# Side-chain substitutions in a minibinder against an acyl carrier protein

The binder covers a surface of helices and loops where leucines and valines mix with polar and acidic residues. This surface belongs to the target, an acyl carrier protein family protein from Actinomycetes.

Target sequence: MTSHQRDELFYDVSTLLKSVDDAFDPERIAPDAHLLSLTLGSLQLLEFLNRLEERFLISIPDEDLVVDRFSTLEKIVAYVASRQAEAGGGR

Starting minibinder, 74 residues: SDREKIEALIEKLGPTREDDAKEFFDLAISAKKSPDKEGAFSKVKRAIAFLASRYGVELSFEEVYKEIEDFINS

Modelled complex:
Amino acid sequence: MTSHQRDELFYDVSTLLKSVDDAFDPERIAPDAHLLSLTLGSLQLLEFLNRLEERFLISIPDEDLVVDRFSTLEKIVAYVASRQAEAGGGR
Amino acid sequence: SDREKIEALIEKLGPTREDDAKEFFDLAISAKKSPDKEGAFSKVKRAIAFLASRYGVELSFEEVYKEIEDFINS
């Protein structure tokens, strides 16, 4: 994945998060900010992950559904990139 | 009652924020009313796992998943 593709993915993920939490401003949230310390509820975060699966055509297995794995934007982006590489050929 | 069963499940998930408890309650009620029981069960299982992780609660997931499955299908 190129740096440009990674930046584009980060933008797409951030935009999707705003659709779940209207108070979220991707330009004002640091990539390493802990999302549940802000305004996001736990089940809002889960709904966001469900939308990630649909938007990026990935599947998050139940064993991966731990809060710490998805606690920041940069962790979420890294996870999506990893799952897309696996789905796109995993080679 | 349905309320009492769901509240017992919420209690097993541990201390929760009010919004988390309310959203889980609504999810469980919606699942029981859903015509797609298999899909609804899957969604509630994910919510249970995520909340247990969020609040650091050790659960017998086999037992809790059976309880919610029985509730949804009752």

Every structure and every verdict on binding here comes from computation, not measurement. Each round alters the parent sequence, the best design so far, and is compared with it. Substitutions are always in the binder, and target residues are marked as such.

## Round 1: R46K, A47T, S53L

Problem: What do R46K, A47T and S53L do together in helix 3?

Solution: They bring a large predicted loss. In the parent sequence, R46 forms salt bridges with target E53 and D62, A47 grazes target L43 and L46, and S53 hydrogen-bonds to the backbone of target V67. The variant has no reliable placement, and the blame cannot be divided.

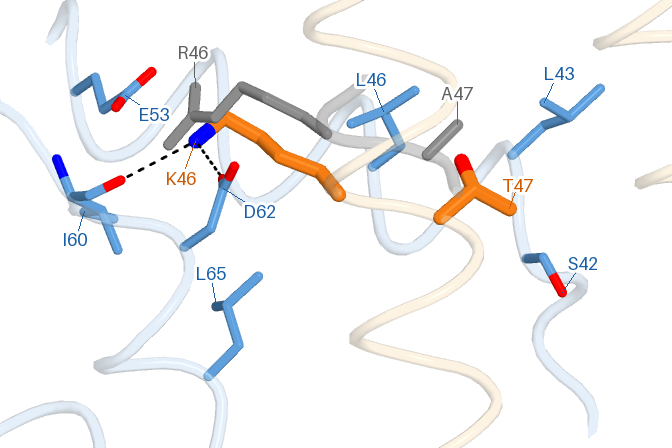
R46K and A47T near target L43, E53 and D62, with old side chains gray, new ones orange and target residues blue. Here and below, any dashes link polar atoms that lie close in one sampled model; the text follows the consensus of the predictions, so the two can differ.

## Round 2: S53V

Problem: How does S53V fare in helix 3?

Solution: It ranks worse. Valine lies against target L65, V66 and F70, but the hydrogen bond to the target V67 backbone disappears and the binder shifts. Serine's small polar side chain may suit this spot better.

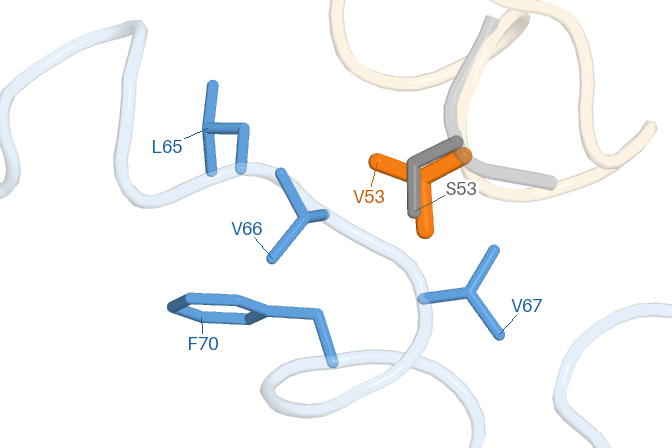
S53V with target L65, V66, V67 and F70, the old binder overlaid on the new pose.

## Round 3: R46I

Problem: What follows from R46I in helix 3?

Solution: The modelled interaction gets much weaker. Besides its salt bridges, arginine hydrogen-bonds to target N50 and the target I60 backbone. Isoleucine's side chain can do neither, which probably explains why no dependable pose emerges.

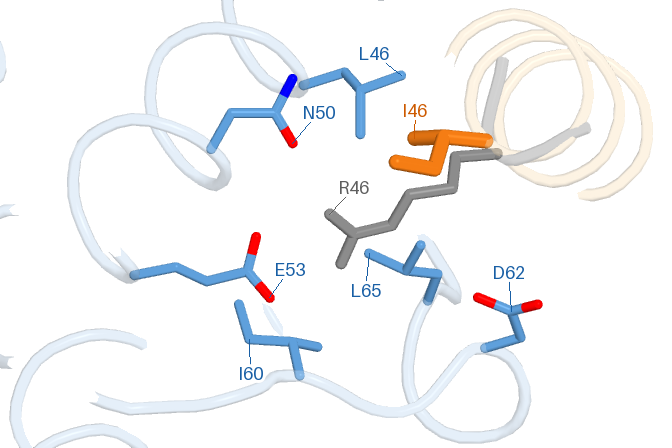
R46I overlaid on the earlier pose, with target N50, E53, I60 and D62.

## Round 4: F24R, F50H

Problem: What happens with F24R in helix 2 and F50H in helix 3?

Solution: The pair ranks far worse. F24 only brushes target L43, whereas F50 nestles among target L45, L46, L49, L65, V66 and V67. Polar histidine plausibly suits that oily pocket poorly, but the pose is uncertain and F24R may contribute.

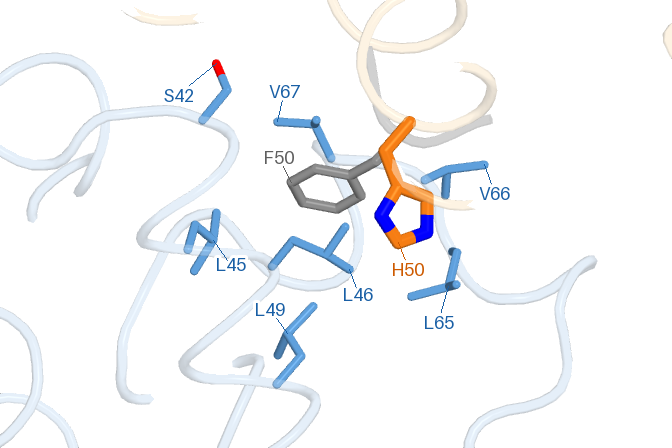
F50H overlaid on the earlier pose, among target L45, L46, L49 and L65.

## Round 5: R17T, F50Y, R54L

Problem: How does the loop substitution R17T combine with F50Y and R54L in helix 3?

Solution: The predicted effect is negative. R17 has little contact to lose, but tyrosine adds a hydroxyl to a ring surrounded by leucines, and R54L removes a hydrogen bond to target S42. Without a trustworthy pose, these remain possible causes.

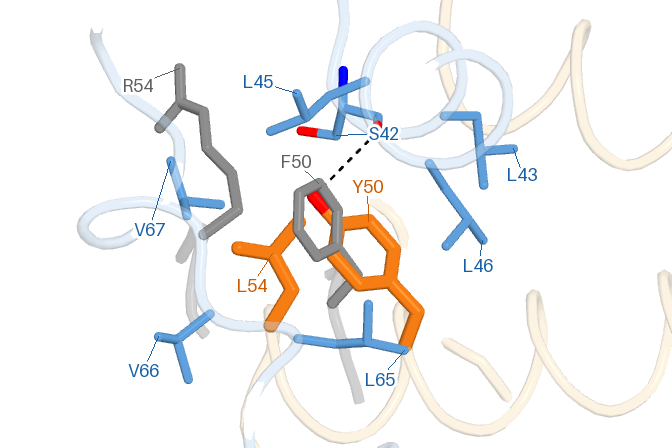
F50Y and R54L with target S42, L45, L65 and V67.

## Round 6: D19K

Problem: What does the charge reversal D19K do in helix 2?

Solution: This variant is expected to be a stronger binder. Aspartate hardly reaches target G41, while lysine rests on it and hydrogen-bonds to target Q44 and the target T39 backbone. Length and positive charge likely help on this acidic target. D19K enters the parent sequence.

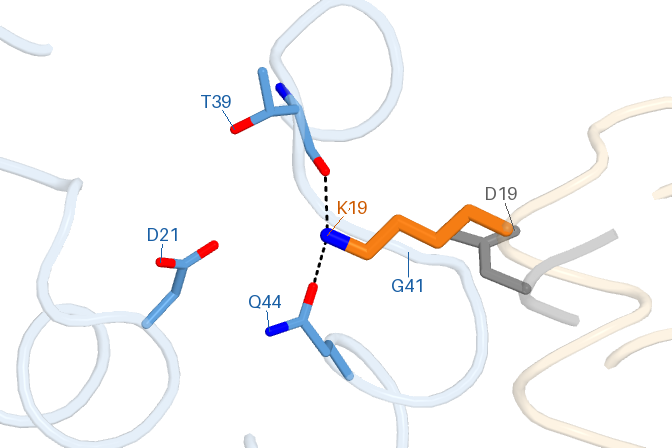
D19K with target D21, T39, G41 and Q44.

## Round 7: A47F

Problem: How does A47F in helix 3 compare?

Solution: It ranks far worse. Alanine now sits against target L43, and a ring probably lacks room there, although the variant cannot be placed with confidence.

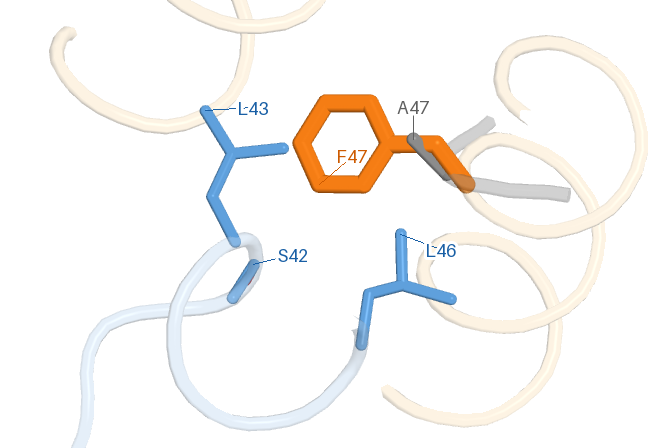
A47F with target S42, L43 and L46.

## Round 8: D20L

Problem: What is the effect of D20L in helix 2?

Solution: The predicted loss is large. Aspartate hydrogen-bonds to both the backbone and side chain of target S42. Leucine cannot supply this apparent anchor, and no convincing pose remains.

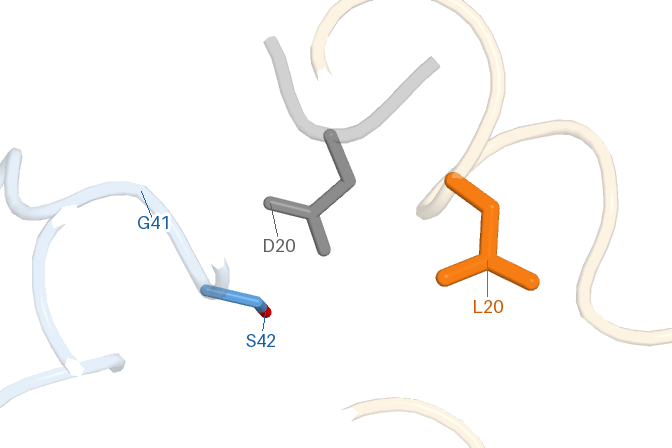
D20L overlaid on the earlier pose, beside target G41 and S42.

## Round 9: F24M, F50I

Problem: What comes of F24M and F50I, which keep both positions hydrophobic?

Solution: The modelled interaction gets far weaker. The variant's contacts are uncertain, but short, branched isoleucine may underfill the pocket that holds F50. A contribution from F24M cannot be excluded.

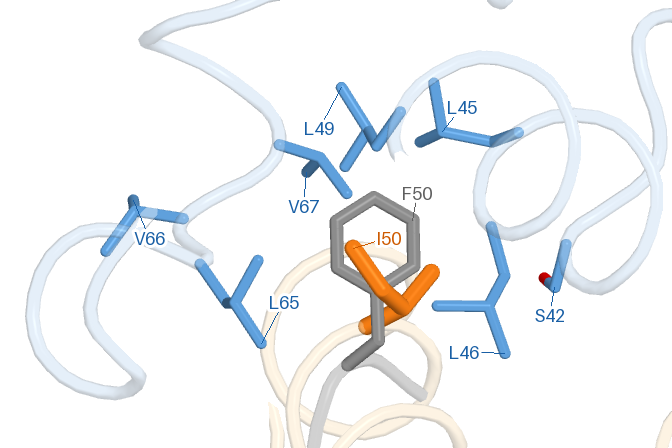
F50I among target L45, L46, L49, L65 and V67.

## Round 10: R17Y, F24Q

Problem: Where do R17Y in the loop and F24Q in helix 2 rank?

Solution: Together they rank far worse. In the current parent sequence, R17 hydrogen-bonds to the target L40 backbone and F24 skims target L43. These modest contacts do not readily explain the variant's lack of a settled pose.

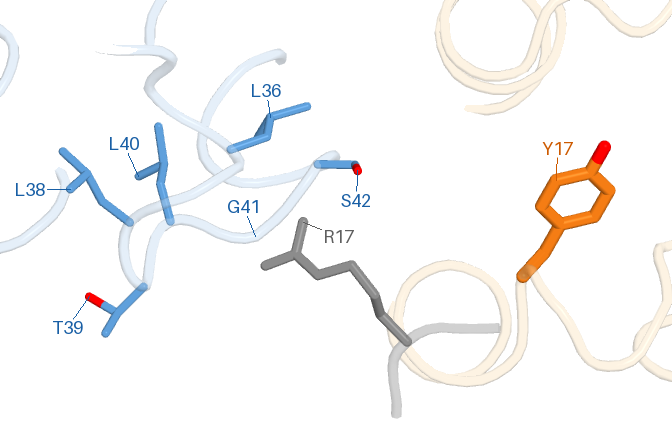
R17Y overlaid on the earlier pose, near target L36, L38 and L40.

## Round 11: R17E, L27M

Problem: What about R17E in the loop with L27M in helix 2?

Solution: The ranking is essentially unchanged, and the parent sequence stays. Glutamate loses the bond to target L40, and methionine, like leucine, scarcely meets target L43. A few contacts elsewhere also go, including K19's bond to target Q44, so neither bond seems essential.

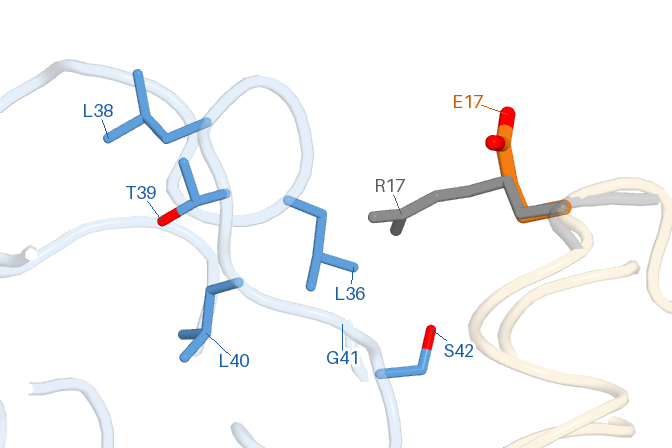
R17E near target L36, L40 and G41.

## Round 12: K19Y

Problem: How does the design respond to K19Y in helix 2?

Solution: It is expected to be a weaker binder. Tyrosine still touches target G41 but loses the hydrogen bonds to target T39 and Q44. A neutral, rigid ring seems a poor stand-in for a flexible, charged chain.

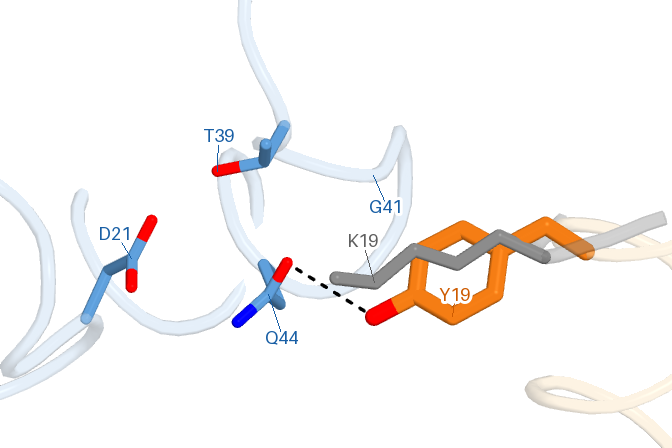
K19Y with target T39, G41 and Q44.

## Round 13: E23D, R54V

Problem: What results from shortening side chains in helices 2 and 3 with E23D and R54V?

Solution: The result is a predicted gain, and both are carried forward. D23 keeps contact with target L43 but loses a backbone hydrogen bond. V54 trades a hydrogen bond to target S42 for packing against it, and still meets target L36 and V67. Compact valine may suit that largely hydrophobic patch, but neither substitution is tested alone.

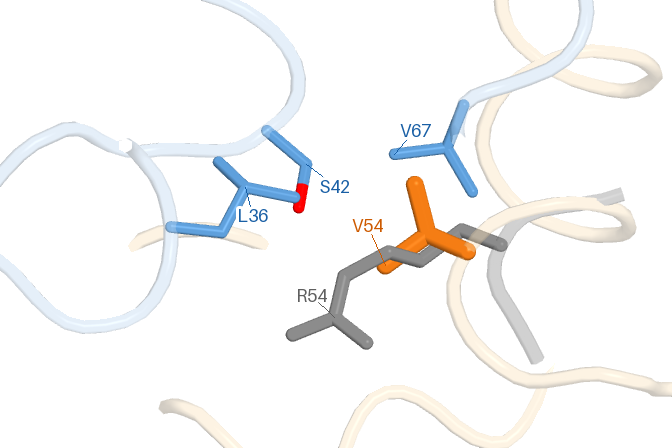
R54V with target L36, S42 and V67.

## Round 14: S42L, F61L, I68A

Problem: How does S42L in the binder's helix 3 fare alongside F61L and I68A in helix 4?

Solution: The modelled interaction gets stronger, and all three join the parent sequence. Unlike phenylalanine, L61 lies steadily against target D62 and E63, and binder K45 gains a salt bridge with target D62. Binder positions 42 and 68 make no lasting target contact before or after, but could act indirectly, so the credit belongs to the group.

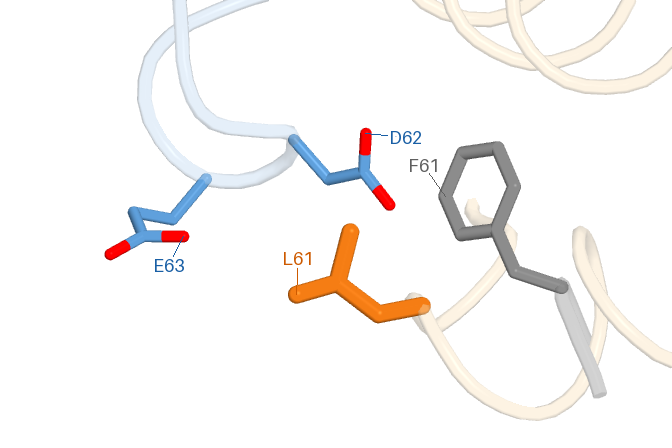
F61L with target D62 and E63, the old binder overlaid on the new pose.

## Round 15: K19L, R46L, L61R

Problem: What do K19L, R46L and L61R do across three helices?

Solution: Their predicted effect is strongly negative. The leucines remove positive charges beside target Q44 and E53, while arginine replaces the leucine against target D62 and E63. Losing R46's polar bonds is a likely cause, given round 3, but no reliable pose confirms it.

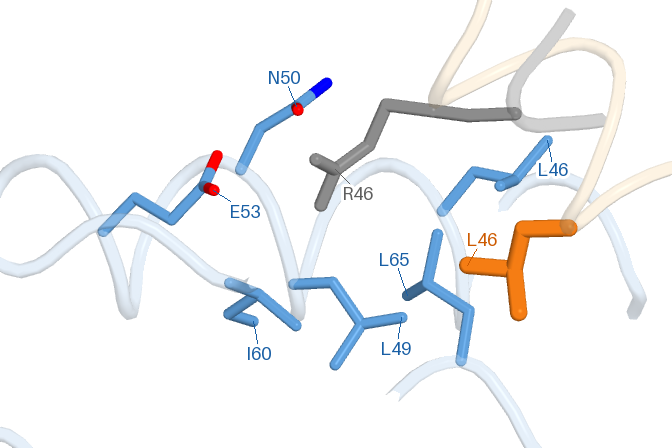
R46L with target N50, E53, I60 and L65.

## Round 16: R17I, A49L, V54M

Problem: How does R17I in the loop, with A49L and V54M in helix 3, compare?

Solution: The trio ranks worse. Binder L49 adds packing against target D62 and L65, but I17 loses the bond to target L40 and M54 loses contact with target S42. The extra bulk may fit less well, though no single cause is isolated.

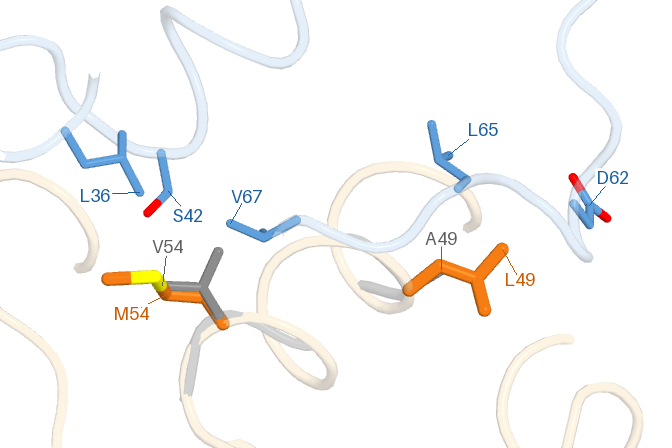
V54M and A49L with target L36, S42, D62, L65 and V67.

## Round 17: K19H

Problem: What does K19H change in helix 2?

Solution: A much weaker binder is expected. Histidine keeps contact with target G41 but not Q44, and binder K45 and L61 lose their hold on the target D62 region. Being shorter and mostly neutral, histidine may lack the reach and charge this position favors.

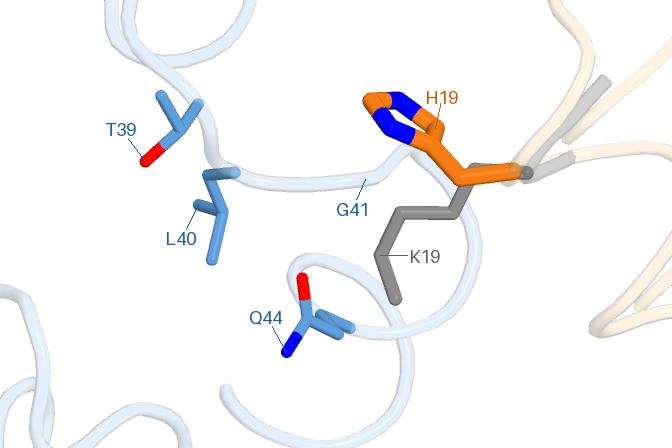
K19H with target T39, G41 and Q44.

## Round 18: R46K

Problem: How does R46K, which preserves the charge, fare alone?

Solution: It brings a predicted loss. Lysine keeps the bonds to target N50 and E53 but misses the target I60 backbone, and the contacts of binder K45 and L61 vanish. Charge seems to do only part of the job, with arginine's broader hydrogen-bonding group adding the rest.

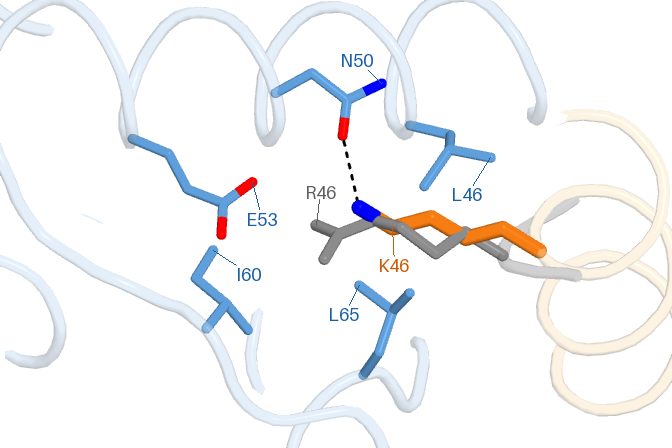
R46K with target N50, E53, I60 and L65.

## The resulting design

The best design comes from round 14 and carries D19K, E23D, S42L, R54V, F61L and I68A. It ranks far better than the start, and its interface is predicted with confidence.

Final sequence: SDREKIEALIEKLGPTREKDAKDFFDLAISAKKSPDKEGAFLKVKRAIAFLASVYGVELSLEEVYKEAEDFINS

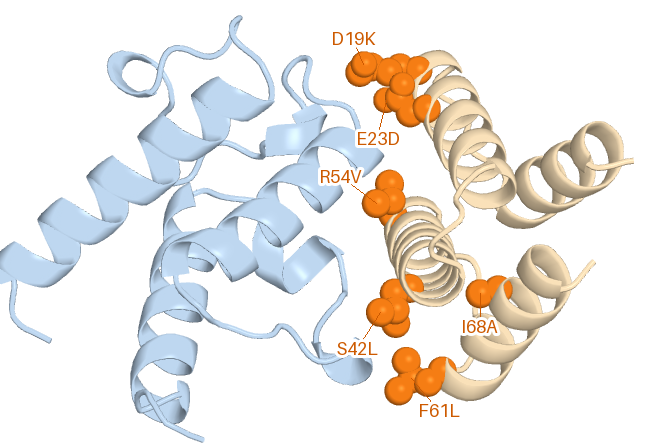
The final complex, with the target pale blue, the binder pale orange and side chains that differ from the start as orange spheres.

## What this target wants from a binder

The predictions favor a hydrophobic center ringed by specific polar contacts. At the center, binder F50 fills the target's leucine-rich pocket, and every variant replacing it ranks lower, though always with other substitutions present.

Single substitutions support arginine at binder position 46 for target N50, E53 and I60, aspartate at 20 for target S42, lysine at 19 for target G41 and Q44, and serine at 53 for the target V67 backbone. Valine at 54 and leucine at 61 provide packing, but are favored only as parts of combinations.

The predictions argue against hydrophobic replacements at binder positions 20, 46 and 53, rings at 19, and bulk at 47.